The target is a bacterial glycosyl hydrolase family 32 N-terminal domain-containing protein.

Target sequence: MISWARYEGNPVVKVRPGGYDAEFCSDGKVFRDGDHWVMIYFGVGQGGAHIMAAFSRDLLHWTSHPEPLYKAGGHPRGLDKTYAHKVSLVYDPARDTLFMYYCAVGDQGRGICLLTDKPVPALHGGP

Starting nanobody, numbered sequentially: QVQLQESGGGSVQAGGSLRLSCVASGSTSGILSLDWYRQAPGKQRELVAGILSNGLSLYGDFVKGRFTISRDNAKNTVYLQMDSLKPEDTAVYYCAAFTEISPSRGEMYWGHGTQVTVSS

This is the structural model for those sequences.
Amino acid sequence: MISWARYEGNPVVKVRPGGYDAEFCSDGKVFRDGDHWVMIYFGVGQGGAHIMAAFSRDLLHWTSHPEPLYKAGGHPRGLDKTYAHKVSLVYDPARDTLFMYYCAVGDQGRGICLLTDKPVPALHGGP
Amino acid sequence: QVQLQESGGGSVQAGGSLRLSCVASGSTSGILSLDWYRQAPGKQRELVAGILSNGLSLYGDFVKGRFTISRDNAKNTVYLQMDSLKPEDTAVYYCAAFTEISPSRGEMYWGHGTQVTVSS
């Protein structure tokens, strides 16, 4: 059994009045990016749930970008009209491409949508 | 202190393309993202695109795949490729650097802007 110590500086990412995470911050997922760490989380504010990013050099102090990484309502068919949240991020080395899966909520219900950081190149056959 | 210099603005006919550049200089080690914003007369400044230190991009609602942000980390330069330009894209475009100034605290630094004018 692991014995846990509580960090006294909690919460490590705080709401920001008037922002895209003014109501709450949730579902942080952390990965290393060079000499920084990046947290992808969702924030609630400005009429929806949005995918947000924060940065840290020490895993303890986090600085959130003021703009969403992806704002709810971006899908042309309205699939994420209300929420874009609960991200799963995967790097595909074969395509040199980041895949960002997220839970989308809109008028048609909810489902899993995908964004990529580059156009998805076709893989050519064989080694 | 971060200093930002935009270039590449100008006049173009609707349907045309422009490529904006922004060079960051000075104290650049704390830059977390390089972003483009725009402001048309009588409107609030709005996000166009940004690129985080890890290469992830963010785009404003109106972009709809017409604009692409990219960067050259060796030159501390961010580019905005604007295609299929429309008269409503007419605005002053500002480069912005979101910079960590101390742990848990960031600030946005702004360039002077470059005018983009799209005529019908």

Every structure and outcome here reflects a computer prediction of the interface rather than an experiment.

Round 1 makes p.Leu56Tyr in the nanobody's CDR2, which is predicted to weaken binding. Leucine rests against target Leu69 and Leu98, whereas tyrosine only grazes target Tyr91, and the binder's framework Tyr37 loses its hydrogen bond to target Glu67. The larger ring seems to fit this nonpolar patch poorly, so Leu56 stays.

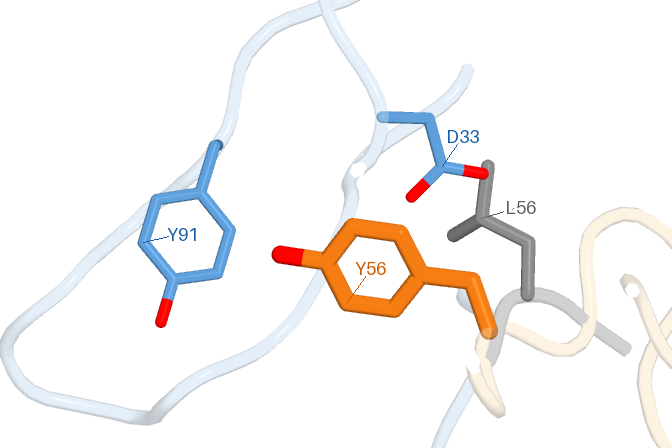
p.Leu56Tyr near target Asp33 and Tyr91, with the old binder overlaid on the new pose, the old side chain gray, the new one orange and target residues blue. Dashes in these pictures mark polar contacts in a single prediction; the description keeps to bonds found in a majority of the models.

In round 2, p.Gly30Lys + p.Leu56Gln ranks about level with the current lead. CDR1 position 30 skims target Arg57 either way, and polar Gln56 trades leucine's packing for glancing contacts. The pose shifts: the binder gains contacts with target Phe31 and Asp117 but loses hydrogen bonds to His65 and Glu67. These changes may cancel, and neither mutation is kept.

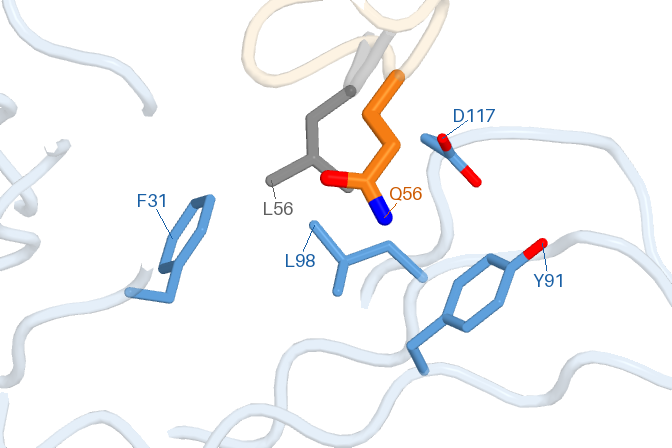
p.Leu56Gln with target Phe31, Tyr91, Leu98 and Asp117, the old binder overlaid on the new pose.

Round 3 brings p.Met108Tyr to CDR3, and the design is predicted to bind more tightly. Both side chains lie against target Pro66. Aromatic rings often stack well on proline, though the unchanged contacts do not establish that as the cause. This design becomes the current lead.

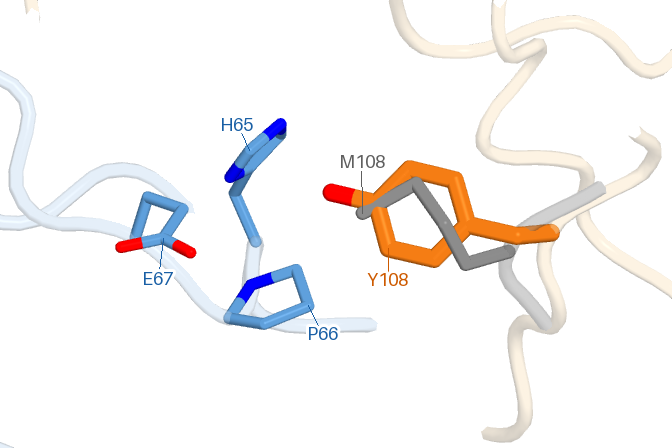
p.Met108Tyr beside target His65, Pro66 and Glu67.

Round 4's CDR3 pair, p.Thr99Val + p.Tyr108Arg, is computed to be unfavorable. Neither residue at 99 touches the target consistently, and Arg108 still meets target Pro66. A flexible, charged chain may cover proline less well than tyrosine, but valine could also be altering the loop. Both mutations are dropped.

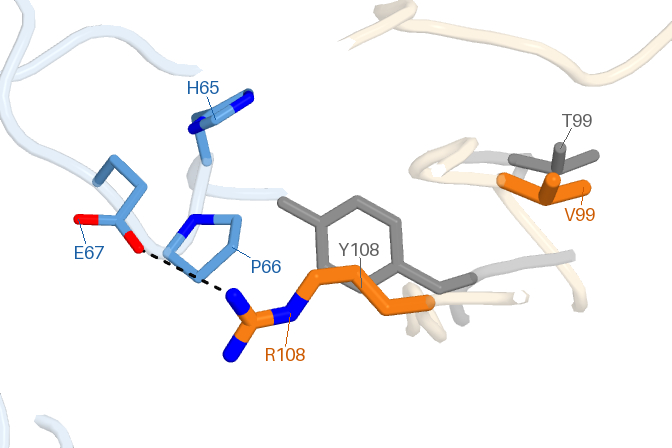
p.Thr99Val + p.Tyr108Arg with target His65, Pro66 and Glu67.

In round 5, p.Ser33Arg in CDR1 is expected to reduce affinity sharply. Arginine preserves serine's hydrogen bond to target His65 and adds packing, and binder Tyr108 also bonds to that histidine. However, binder Asp35 loses its own bond to His65, while framework Tyr37 loses its bond, and Leu47 its packing, with target Glu67. The long side chain probably crowds its neighbors, and it is discarded.

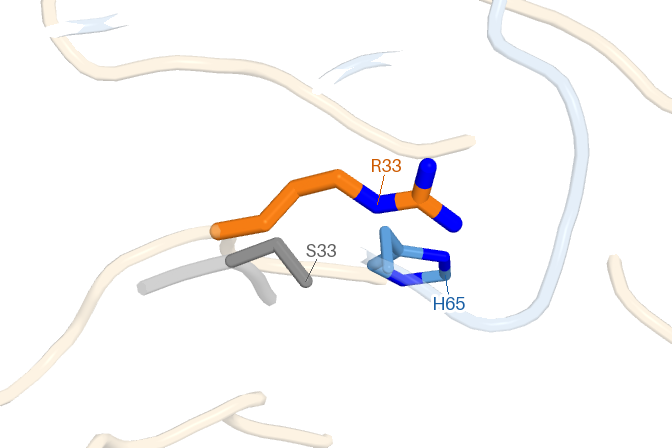
p.Ser33Arg next to target His65.

Round 6 tries p.Leu56Lys + p.Leu58Ile in CDR2 and ranks far worse. In the current lead both leucines lean on target Leu69, with Leu56 also reaching Leu98 and Leu58 reaching His65. The variant cannot be placed reliably, so its contacts offer no explanation. A charge beside nonpolar residues or isoleucine's different branching could be responsible, and both leucines remain.

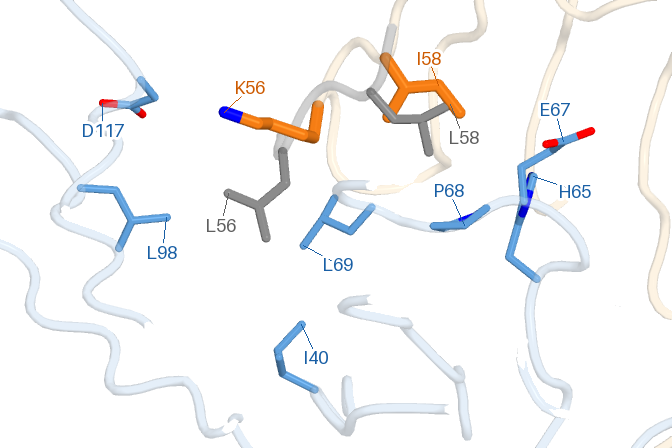
p.Leu56Lys + p.Leu58Ile with target Ile40, His65, Glu67, Pro68, Leu69, Leu98 and Asp117.

With p.Gly30Leu + p.Ser53Asp, round 7 leaves predicted binding essentially unchanged. Leu30 only brushes target Arg57, as glycine does, and CDR2 position 53 stays in faint contact with target Asp33 and His36. New packing of binder Leu52 on target Val38 and binder Phe98 on target Phe55 brings no net benefit. The current lead stands.

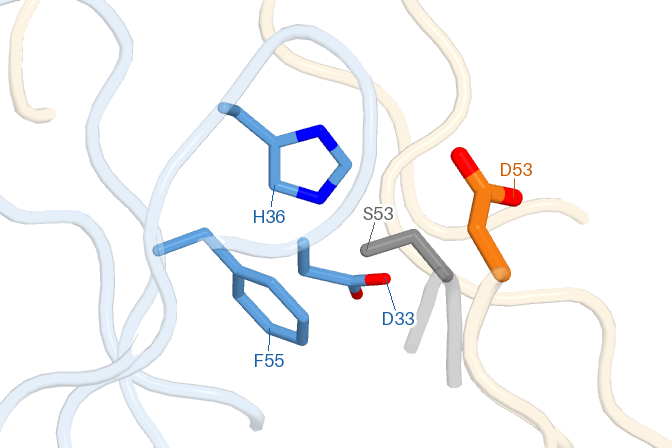
p.Ser53Asp near target Asp33, His36 and Phe55.

In round 8, p.Ser33Ala + p.Phe98Trp is predicted to strengthen binding greatly. Alanine replaces serine's hydrogen bond to target His65 with packing. In CDR3, tryptophan keeps phenylalanine's contacts with target Thr63, His65 and Pro66 and adds a hydrogen bond to the Ser64 backbone, something its ring NH makes possible. Binder Glu100 also gains a bond to target Thr63. A small residue and a broad ring plausibly complement each other around His65, but their contributions cannot be separated. Both enter the current lead.

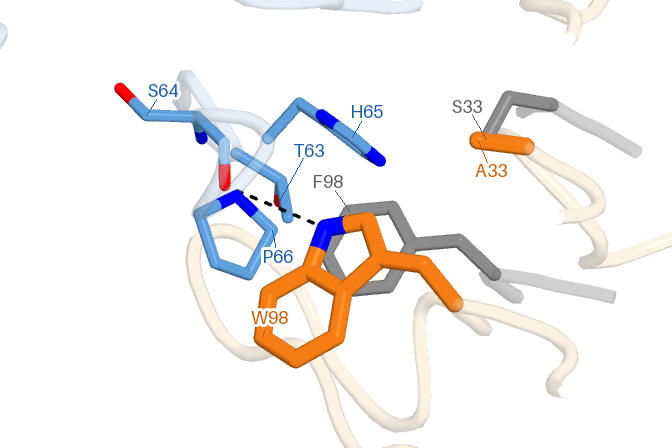
p.Ser33Ala + p.Phe98Trp with target Thr63, Ser64, His65 and Pro66.

Round 9 shortens a CDR2 side chain with p.Leu52Val, which is computed to be roughly neutral. Valine retains target Phe55 and exchanges His65 for Val38 and Ala53. The binder picks up contacts with target Phe31 and Asp33 while giving up packing on His36, His65 and Glu67. Either nonpolar residue appears to serve, and Leu52 is retained.

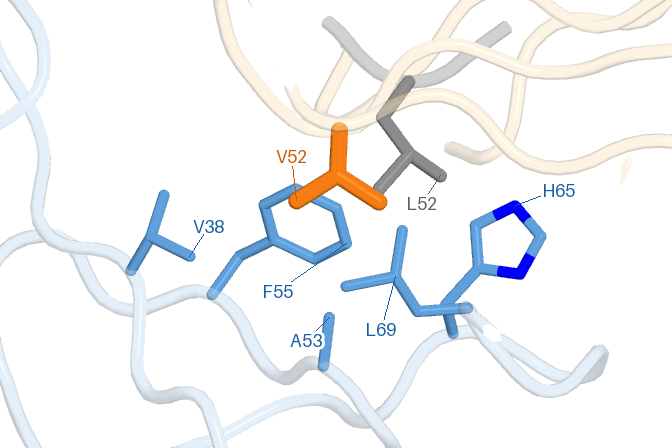
p.Leu52Val with target Val38, Ala53, Phe55, His65 and Leu69.

Round 10, p.Ser57Gly in CDR2, ranks about the same as the current lead. Serine and glycine both make only marginal contact with target Leu69, suggesting that the hydroxyl contributes little. The mutation is not adopted.

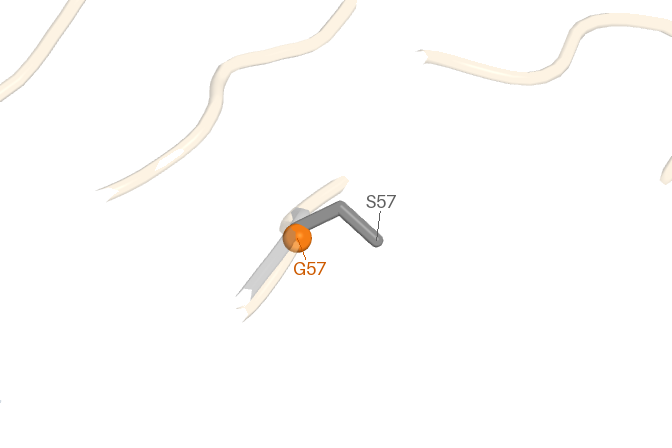
p.Ser57Gly, with no target residue close enough to draw.

Round 11 makes p.Ser53Asp alone, and the design is predicted to bind more weakly. Serine lightly touches target His36 and Phe55. Aspartate forms a hydrogen bond to His36 but sits close to the target's Asp35, and binder Ala33 loses its packing on target His65. Repulsion between the acids may outweigh the new bond. That close approach is absent in round 7, which has a different background and an accompanying mutation, so the penalty seems to depend on context. Ser53 stays.

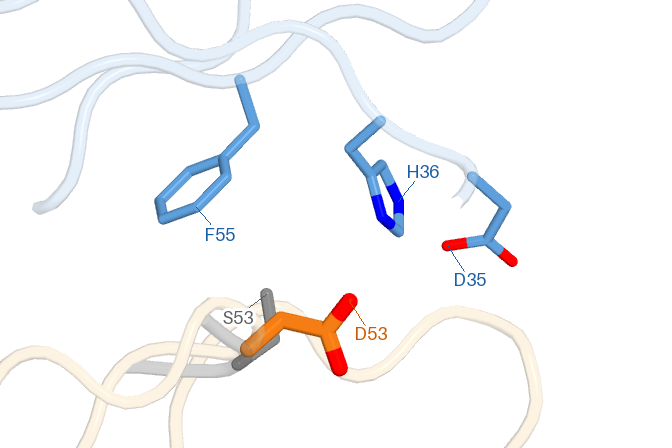
p.Ser53Asp with target Asp35, His36 and Phe55.

In round 12, p.Asp35Gly in the binder's CDR1 is computed to be strongly unfavorable. Glycine cannot supply the carboxylate that hydrogen-bonds to target His65. Binder Tyr37 also stops packing on target Glu67, and binder Asn54 loses its bond to target Asp33. The aspartate appears to anchor a wider area, and it is kept.

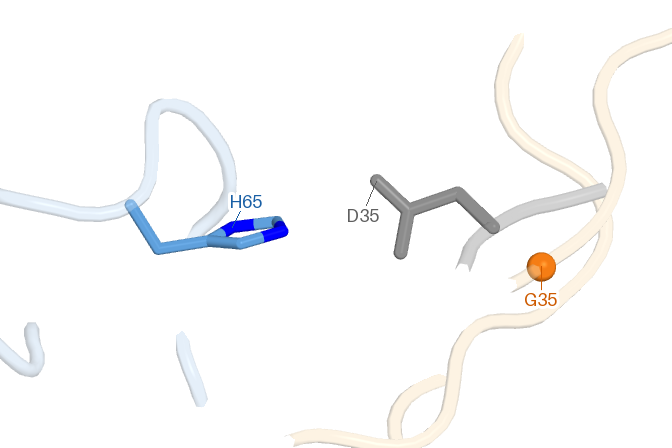
p.Asp35Gly beside target His65.

Round 13's p.Pro103Ser in CDR3 is expected to have little effect on affinity. Serine sits against target His61 as proline does, although binder Ser104 loses its backbone hydrogen bond to target Thr63. Proline's rigidity seems dispensable, but with nothing gained the current lead is unchanged.

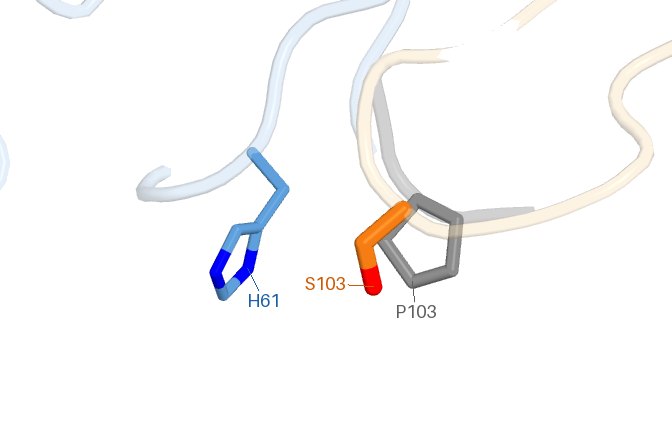
p.Pro103Ser next to target His61.

In round 14, p.Glu100Pro + p.Tyr108Leu is predicted to weaken binding severely. Proline forfeits glutamate's salt bridge with target Arg57 and hydrogen bond to Thr63, while leucine hardly reaches target Pro66. CDR2 gains hydrogen bonds to target Asp33 and His36, but packing on Thr63 and His65 is reduced. Either CDR3 mutation could account for the decline, and neither is carried forward.

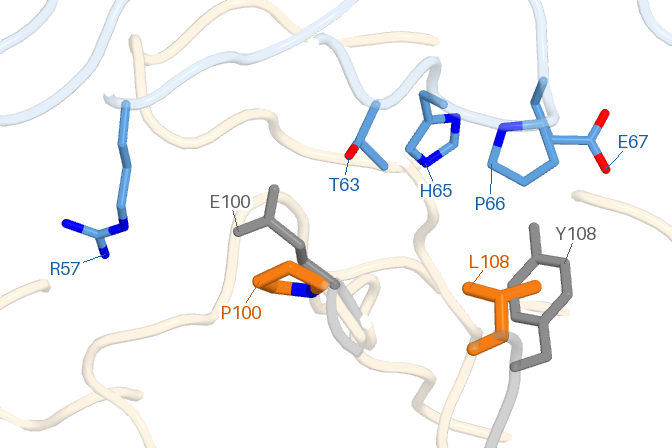
p.Glu100Pro + p.Tyr108Leu with target Arg57, Thr63, His65, Pro66 and Glu67.

Round 15 removes a hydroxyl with p.Tyr108Phe, and the design ranks much worse. Phenylalanine still lies on target Pro66, yet binder Ala33 loses its packing on target His65 and binder Asn54 its bond to target Asp33. The hydroxyl has no steady hydrogen bond to the target in the current lead, so the contacts leave the size of this effect unexplained. An aromatic ring alone seems insufficient, and Tyr108 remains.

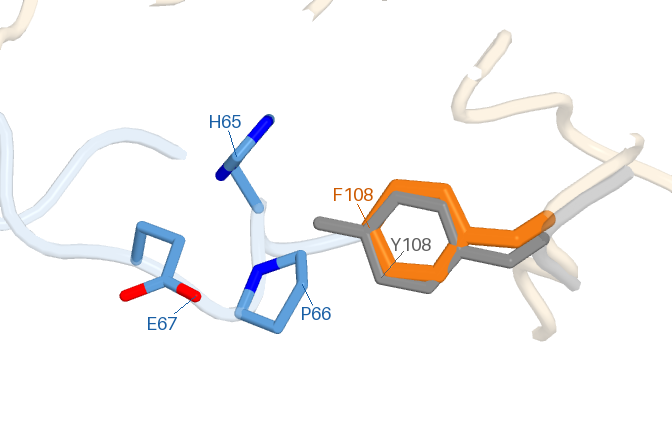
p.Tyr108Phe beside target His65, Pro66 and Glu67.

The best design overall is that of round 8, carrying p.Ser33Ala + p.Phe98Trp + p.Met108Tyr. It ranks far better than the start, and its interface is modelled with confidence.

Final sequence: QVQLQESGGGSVQAGGSLRLSCVASGSTSGILALDWYRQAPGKQRELVAGILSNGLSLYGDFVKGRFTISRDNAKNTVYLQMDSLKPEDTAVYYCAAWTEISPSRGEYYWGHGTQVTVSS

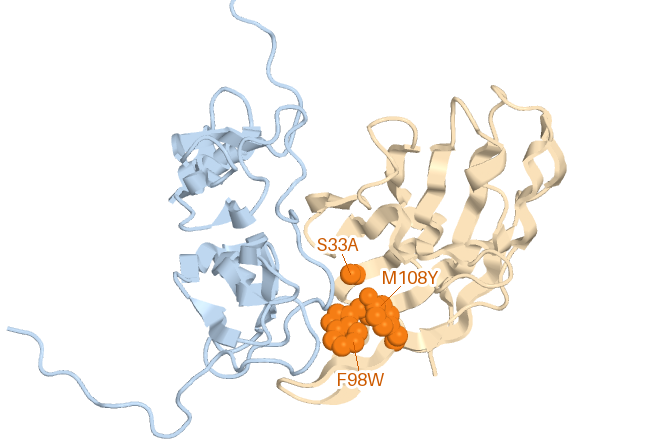
The final complex, with the target pale blue, the binder pale orange and side chains that differ from the start as orange spheres.

The predictions favor a binder that closely covers the target loop from Thr63 to Glu67. Around target His65, they prefer Asp35 as a hydrogen-bond partner and the combination of small Ala33 with broad Trp98, which also bonds to the Ser64 backbone. Over target Pro66, tyrosine is the best residue tried at binder position 108. Acidic Glu100 pairs with target Arg57 and Thr63, though its contribution is never isolated. Nonpolar side chains at binder positions 52, 56 and 58 suit target Phe55 and Leu69. Framework Tyr37 and Leu47 meet target Glu67, and framework Asp61 pairs with target Lys71, but none of these is tested by mutation.

Binder positions 30, 57 and 103 appear to tolerate the substitutions tried. The predictions argue against arginine at 33, glycine at 35, tyrosine at 56, phenylalanine at 108, and an acid at 53 when it approaches the target's Asp35.